The target is a bacterial sulfurtransferase of the TusA family: MKTLKMDIRGQVCPSSLLLVLREINRQHRDLIAGHLRMVILTDNRDATGTVPEAVRNMGVDAVVEKVGGYYRITTQQLKH

Our starting binder is a nanobody: EVQLVESGGGLVQAGESLRLSCAASGSTSSIFMWGWYRQPPGKQREGVAAIAGNGLPIYAESVKGRFAISKANAKNTVYLQMNSLRPEDTAVYYCKVMKYGRDYWGQGTQVTVSS

This is the structural model for those sequences.
Amino acid sequence: MKTLKMDIRGQVCPSSLLLVLREINRQHRDLIAGHLRMVILTDNRDATGTVPEAVRNMGVDAVVEKVGGYYRITTQQLKH
Amino acid sequence: EVQLVESGGGLVQAGESLRLSCAASGSTSSIFMWGWYRQPPGKQREGVAAIAGNGLPIYAESVKGRFAISKANAKNTVYLQMNSLRPEDTAVYYCKVMKYGRDYWGQGTQVTVSS
Repeated sequence: MKTLKMDIRGQVCPSSLLLVLREINRQHRDLIAGHLRMVILTDNRDATGTVPEAVRNMGVDAVVEKVGGYYRITTQQLKH
Repeated sequence: EVQLVESGGGLVQAGESLRLSCAASGSTSSIFMWGWYRQPPGKQREGVAAIAGNGLPIYAESVKGRFAISKANAKNTVYLQMNSLRPEDTAVYYCKVMKYGRDYWGQGTQVTVSS
């Protein structure tokens, strides 16, 4: 399994968040197949709702963690 | 293939409203994201508003509280309601959709806001 990291800390919404959504769209097959994990670093609270919603709609899960002064969003396979 | 047709642009005075429409045709199932972008004169294209899946809308900070994106699933149409328009909102507005691995753009509609 490969990991793709996107660091959008310090970038303005919605442009940075739209770039993340585009990358999720491009990687959708590998995300669904479990060949790819994405890690998004953001200081934008809106992304912590939007990114998990986007990946869950395609059948992939996401975990949000508060890490010091920012958020880390990690995709993972749906459990159960 | 997805084809997008934008409408609703025009010339208005500051403080007025416009409603943009973007009708999608073709293979419209499995559209991942519906969005509006704009390109002001002499500037790069920038994101304005978007809906991913059935989630809540996201907006550029400069338009929050003034613009509202909505989607009519039965019509395969997304709208951008633009209220309290300012001269700085002058731009070509583009509709975009993302459908698994591909981006589709409309041709753009001009919005001009005079002071």

Residues are numbered sequentially along each chain, without an antibody numbering scheme. All structures and binding outcomes here are computer predictions, not measurements.

The site is largely helical. One stretch of the target presents hydrophobic P14, L17, L18 and L21, followed by R22, N25 and H28; another presents T50, E53, A54, N57 and M58. At the start, the binder's CDR1 lays F32 across both stretches, its CDR2 and framework cover the hydrophobic patch, and its CDR3 backbone hydrogen-bonds to target N25. We compare each mutant with the template, the best design so far.

## Mutant 1

F32Y+Y100N+G101E is disfavored by the calculation. In the template, binder F32 touches target L21, I24 and M58, while the backbones of binder Y100 and G101 hold target N25. The mutant cannot be placed reliably, so we cannot say which contact fails. We keep the starting design.

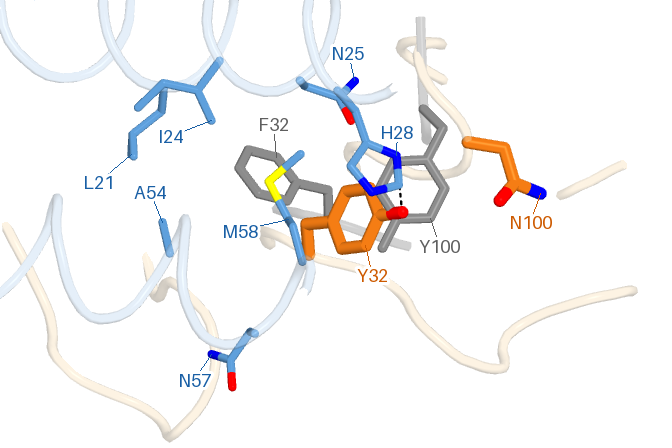
F32Y and Y100N near target L21, N25, H28 and M58, with old side chains gray, new ones orange and target residues blue. The close-ups each come from a single predicted structure, whose polar contacts are dashed; the text counts only contacts that most of the models share.

## Mutant 2

M33F+N54S+Y100P ranks higher and becomes the template. Binder M33 only grazed target L21, whereas phenylalanine rests against both L18 and L21. Binder S54 turns a marginal contact with target E53 into hydrogen bonding. Binder P100 gives up a backbone bond to target N25, but keeps H28 and reaches M58. Any of these could contribute.

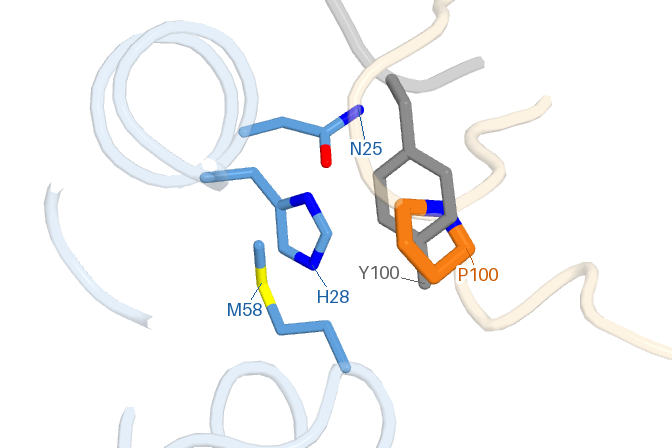
Y100P beside target N25, H28 and M58.

## Mutant 3

F33Y+K99R+P100A is expected to be a weaker binder, so the template stands. Binder Y33 still covers target L18 and L21, though it brings a hydroxyl to a greasy surface. Binder A100 no longer packs against the target, and binder residues 99 and 103 lose hydrogen bonds to target N25. Binder K96 also approaches the like-charged target R22. The cost may be shared.

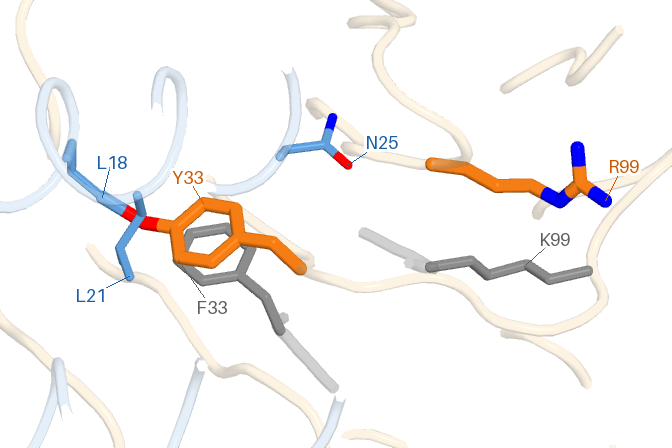
F33Y and K99R with target L18, L21 and N25.

## Mutant 4

R102N is predicted to be tolerated, with no real change in rank. Either binder residue bonds to target N25 through its backbone, which probably explains why the side chain matters little. We retain R102.

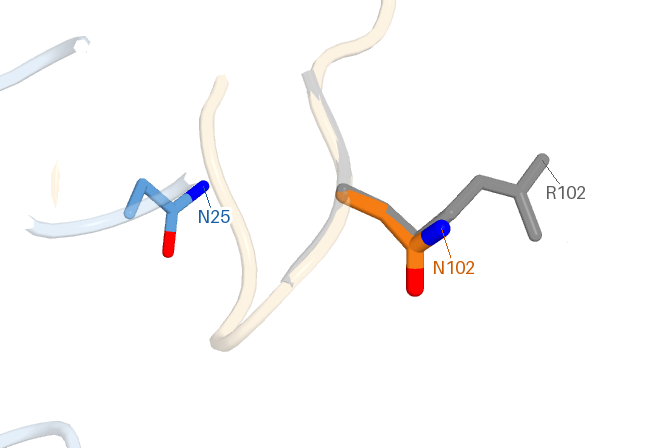
R102N next to target N25.

## Mutant 5

P100Y, a return to tyrosine, ranks lower. The ring actually reaches more of the target, touching H28, N57 and M58 and hydrogen-bonding to the backbone of N57 and M58. But binder K99 loses its backbone bond to target N25, so fitting the large ring may disturb the loop. Proline stays.

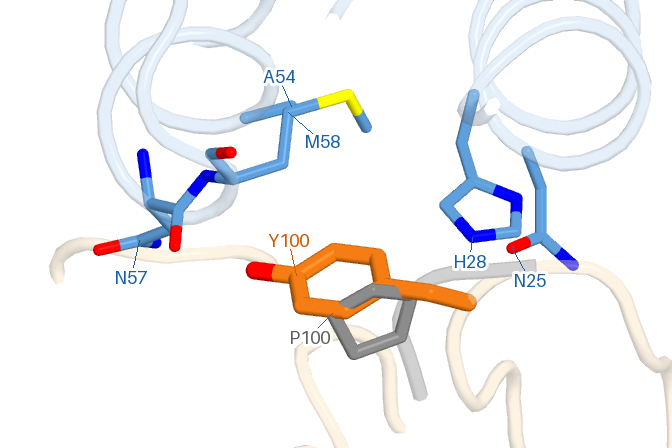
P100Y among target N25, H28, N57 and M58.

## Mutant 6

F32Y+G53L+I58L is less likely to bind, by the model, and is set aside. In the template, binder F32 sits against target N25, A54, N57 and M58, and binder I58 against target P14 and L17. Leucine in place of binder G53 might crowd target E53, but without a trustworthy pose that remains a guess.

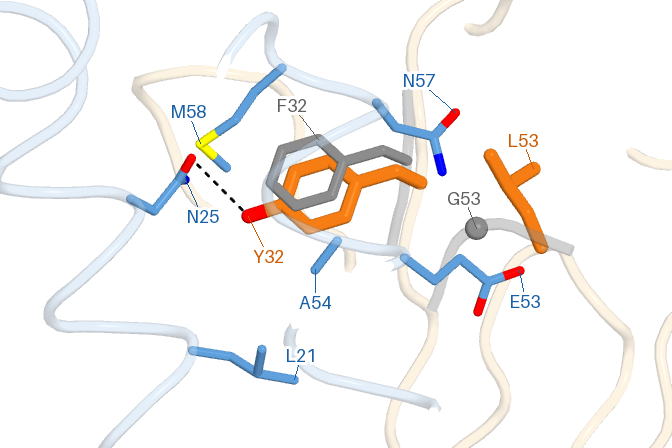
F32Y and G53L near target N25, E53, A54, N57 and M58.

## Mutant 7

The calculation disfavors G55P+I58V+Y59W, leaving the template unchanged. The shorter binder V58 keeps target P14 but loses L17, and binder A60 comes away from P14. Binder P55 finds no lasting contact, while W59, like the tyrosine before it, only brushes the target. Thinner coverage of the hydrophobic patch is a plausible cause.

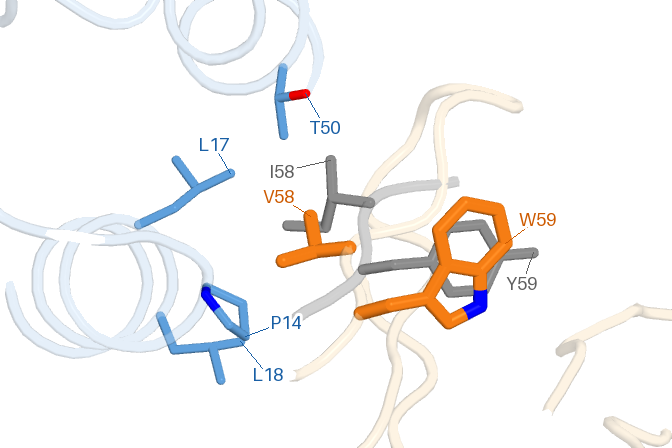
I58V and Y59W with target P14, L17, L18 and T50.

## Mutant 8

A52L is predicted to be advantageous, and we carry it forward. The binder's alanine scarcely reached target L21, T50 and E53; leucine settles against T50 and E53. This substitution comes alone, so the credit is clear. The longer side chain probably fills a gap, using the carbon surface that even polar residues offer.

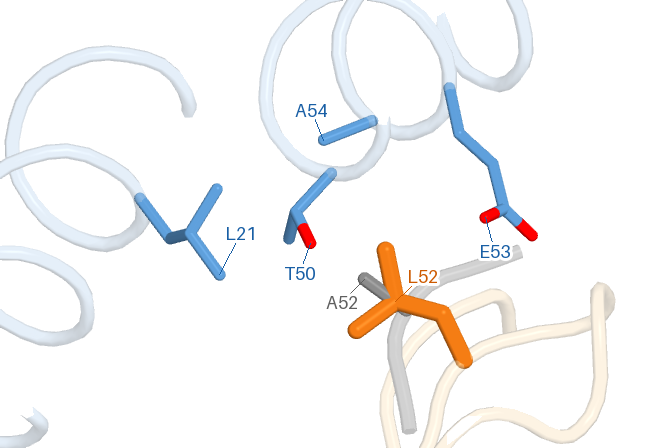
A52L facing target L21, T50, E53 and A54.

## Mutant 9

P100N ranks about level with the template. Asparagine gives up proline's packing against target H28 and M58, and the interface shifts. Binder F32 trades target N57 for L21 and I24, binder L52 loses its packing, and binder L56 picks up target T50. Gains and losses seem to cancel, and we keep P100.

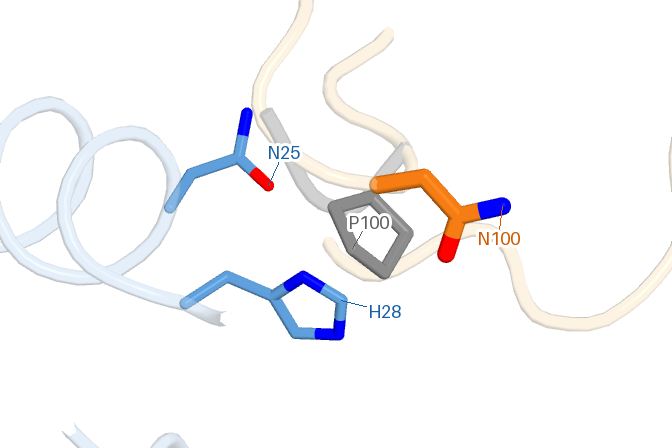
P100N near target N25 and H28, with the old binder laid onto the new pose.

## Mutant 10

D103N is predicted to be damaging, so aspartate remains. Binder D103 hydrogen-bonds to target N25, whereas asparagine hardly touches it. Since the two side chains are nearly the same size, the likely cause is the missing bond, the missing negative charge, or both.

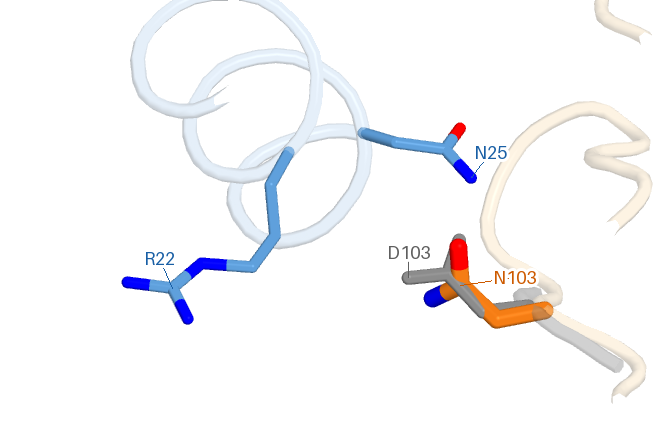
D103N beside target R22 and N25.

## Mutant 11

L56R+K99R is expected to be a stronger binder and is our new template. Binder L56 had no stable partner; arginine lies along target G49 and T50 and forms a salt bridge with E53. Binder position 99 keeps its backbone bond to target N25. The contacts point to R56, although neither substitution is tested alone.

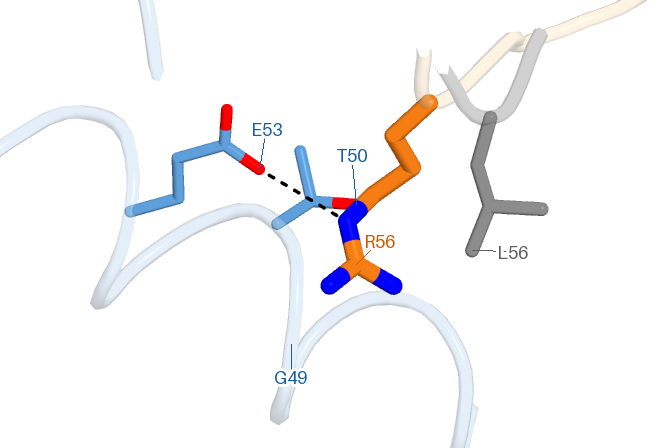
L56R with target G49, T50 and E53.

## Mutant 12

F33K+G53Y ranks far lower and is dropped. No dependable pose emerges, so we must reason from the template. Lysine would put a charge where binder F33 covers target L18 and L21, and tyrosine would need much more room than glycine beside target E53. Either could be costly.

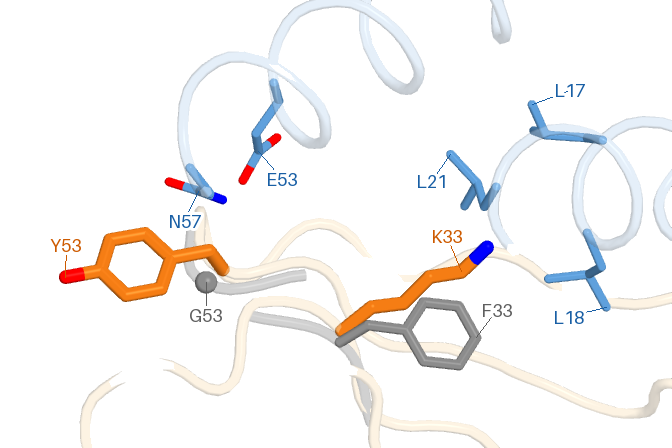
F33K and G53Y laid onto the earlier design's pose, near target L18, L21, E53 and N57.

## Mutant 13

L52T+M98L+P100T is strongly disfavored by the calculation. Binder M98 spanned target L21, R22 and N25, but branched leucine reaches only L21. Binder T100 barely meets the target, binder R56 leaves target T50, and binder D103 loses its bond to target N25. New hydrogen bonds, from binder T52 to target E53 and binder G47 to target S15, apparently cannot compensate. The template holds.

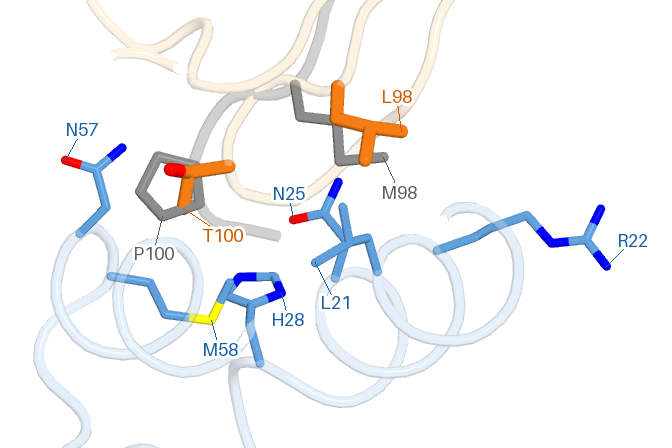
M98L and P100T near target L21, R22, N25, H28 and M58.

## Mutant 14

By the model, F32I+R99A+P100V is much less likely to bind, and we discard it. Of the broad target surface under binder F32, isoleucine retains only M58. Binder V100 keeps just target H28. Although binder A99 preserves its backbone bond to target N25, binder R102 loses its own, and binder M98 releases target R22. The loosening thus extends beyond the substituted positions.

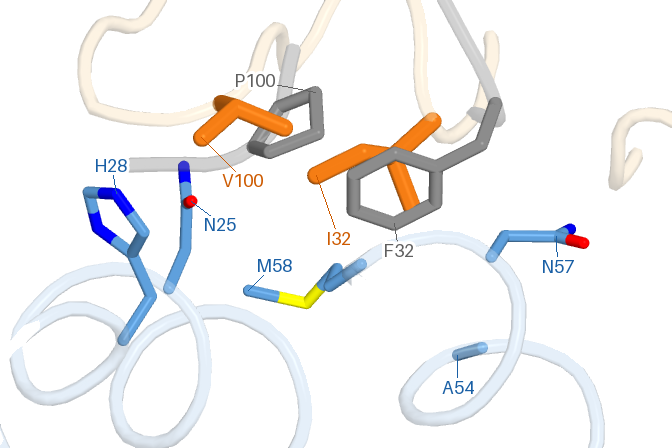
F32I and P100V with target N25, H28, A54, N57 and M58.

## Mutant 15

L52F+R56K+G101T is predicted to be severely damaging, and the template is kept. These substitutions alter the binder's packing against target T50, its salt bridge to target E53, and a glycine whose backbone holds target N25. Crowding or loop strain is conceivable, but the pose is too uncertain to tell.

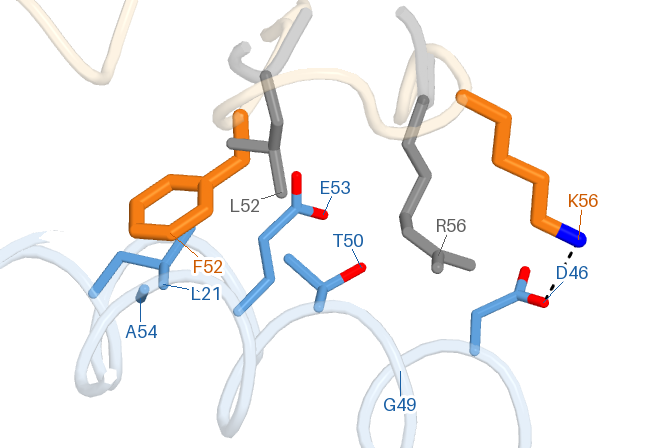
L52F and R56K near target D46, G49, T50 and E53.

## Mutant 16

L52M+G53S+D103E is favored by the calculation and takes over as template. Binder S53 hydrogen-bonds to target E53 through both backbone and side chain, where glycine made only glancing contact. Binder M52 stays against E53 but leaves target T50. Binder E103 loses the bond to target N25 while keeping a negative charge near target R22. The serine's bonds may outweigh these losses, though its effect is not isolated.

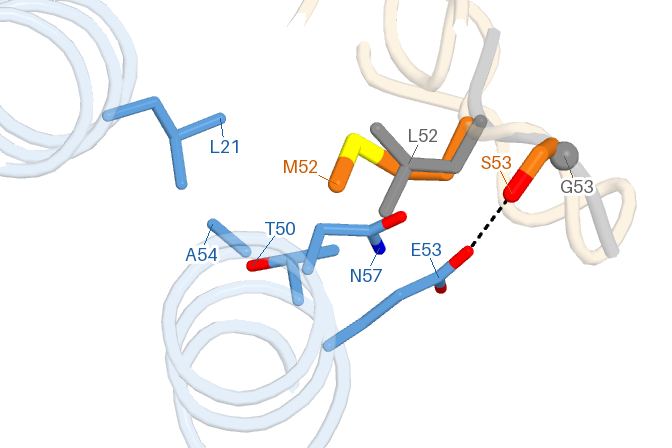
L52M and G53S beside target T50, E53, A54 and N57.

## Mutant 17

I58E+R99H+P100D is expected to be a far weaker binder and is not kept. Binder I58 nestled among target P14, L17, L18 and T50. Glutamate retains L17 and hydrogen-bonds to T50, but sits near target D46, where repulsion is likely. Binder H99 loses the backbone bond to target N25, and binder D100 exchanges packing for a bond to target H28. Binder F32 also parts from target N57 and M58.

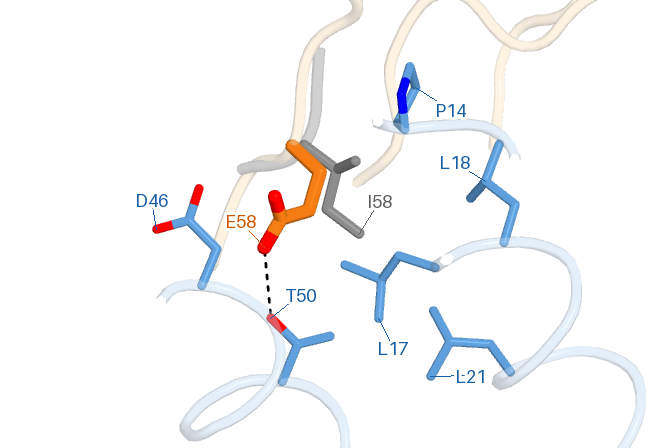
I58E among target P14, L17, L18, D46 and T50.

## What this target wants

The best design overall is mutant 16, which ranks far above the start and carries M33F+A52M+G53S+N54S+L56R+K99R+Y100P+D103E: EVQLVESGGGLVQAGESLRLSCAASGSTSSIFFWGWYRQPPGKQREGVAAIMSSGRPIYAESVKGRFAISKANAKNTVYLQMNSLRPEDTAVYYCKVMRPGREYWGQGTQVTVSS

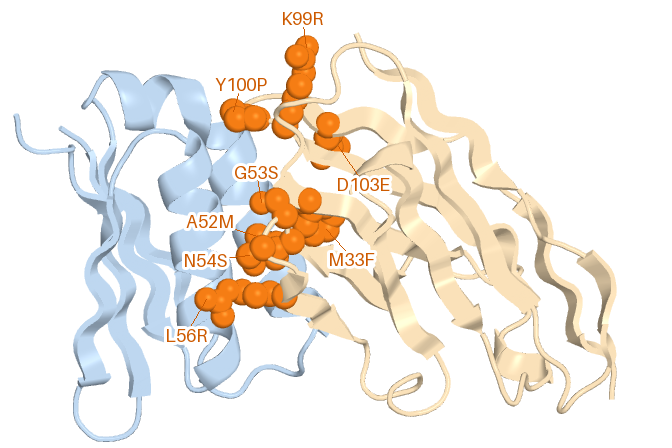
The final complex, with the target pale blue, the binder pale orange and side chains that differ from the start as orange spheres.

The predictions favor hydrophobic cover for the target's P14, L17, L18 and L21, supplied by binder F33, Y37, I58, A60 and M98, with binder F32 reaching across to target A54 and M58. Around target E53, they favor a medium-sized nonpolar side chain at binder position 52, small hydrogen-bond donors at 53 and 54, and arginine at 56. At target N25, they favor backbone bonds from binder residues 99, 101 and 102, with an acidic residue at 103. At binder position 100, proline and asparagine rank alike, and tyrosine ranks below proline.

The predictions discourage charges at binder positions 33 and 58, bulk at 53, and replacement of F32 or M98. Those warnings all come from combined substitutions, so they are less certain than the lessons from single changes at binder positions 52, 100 and 103.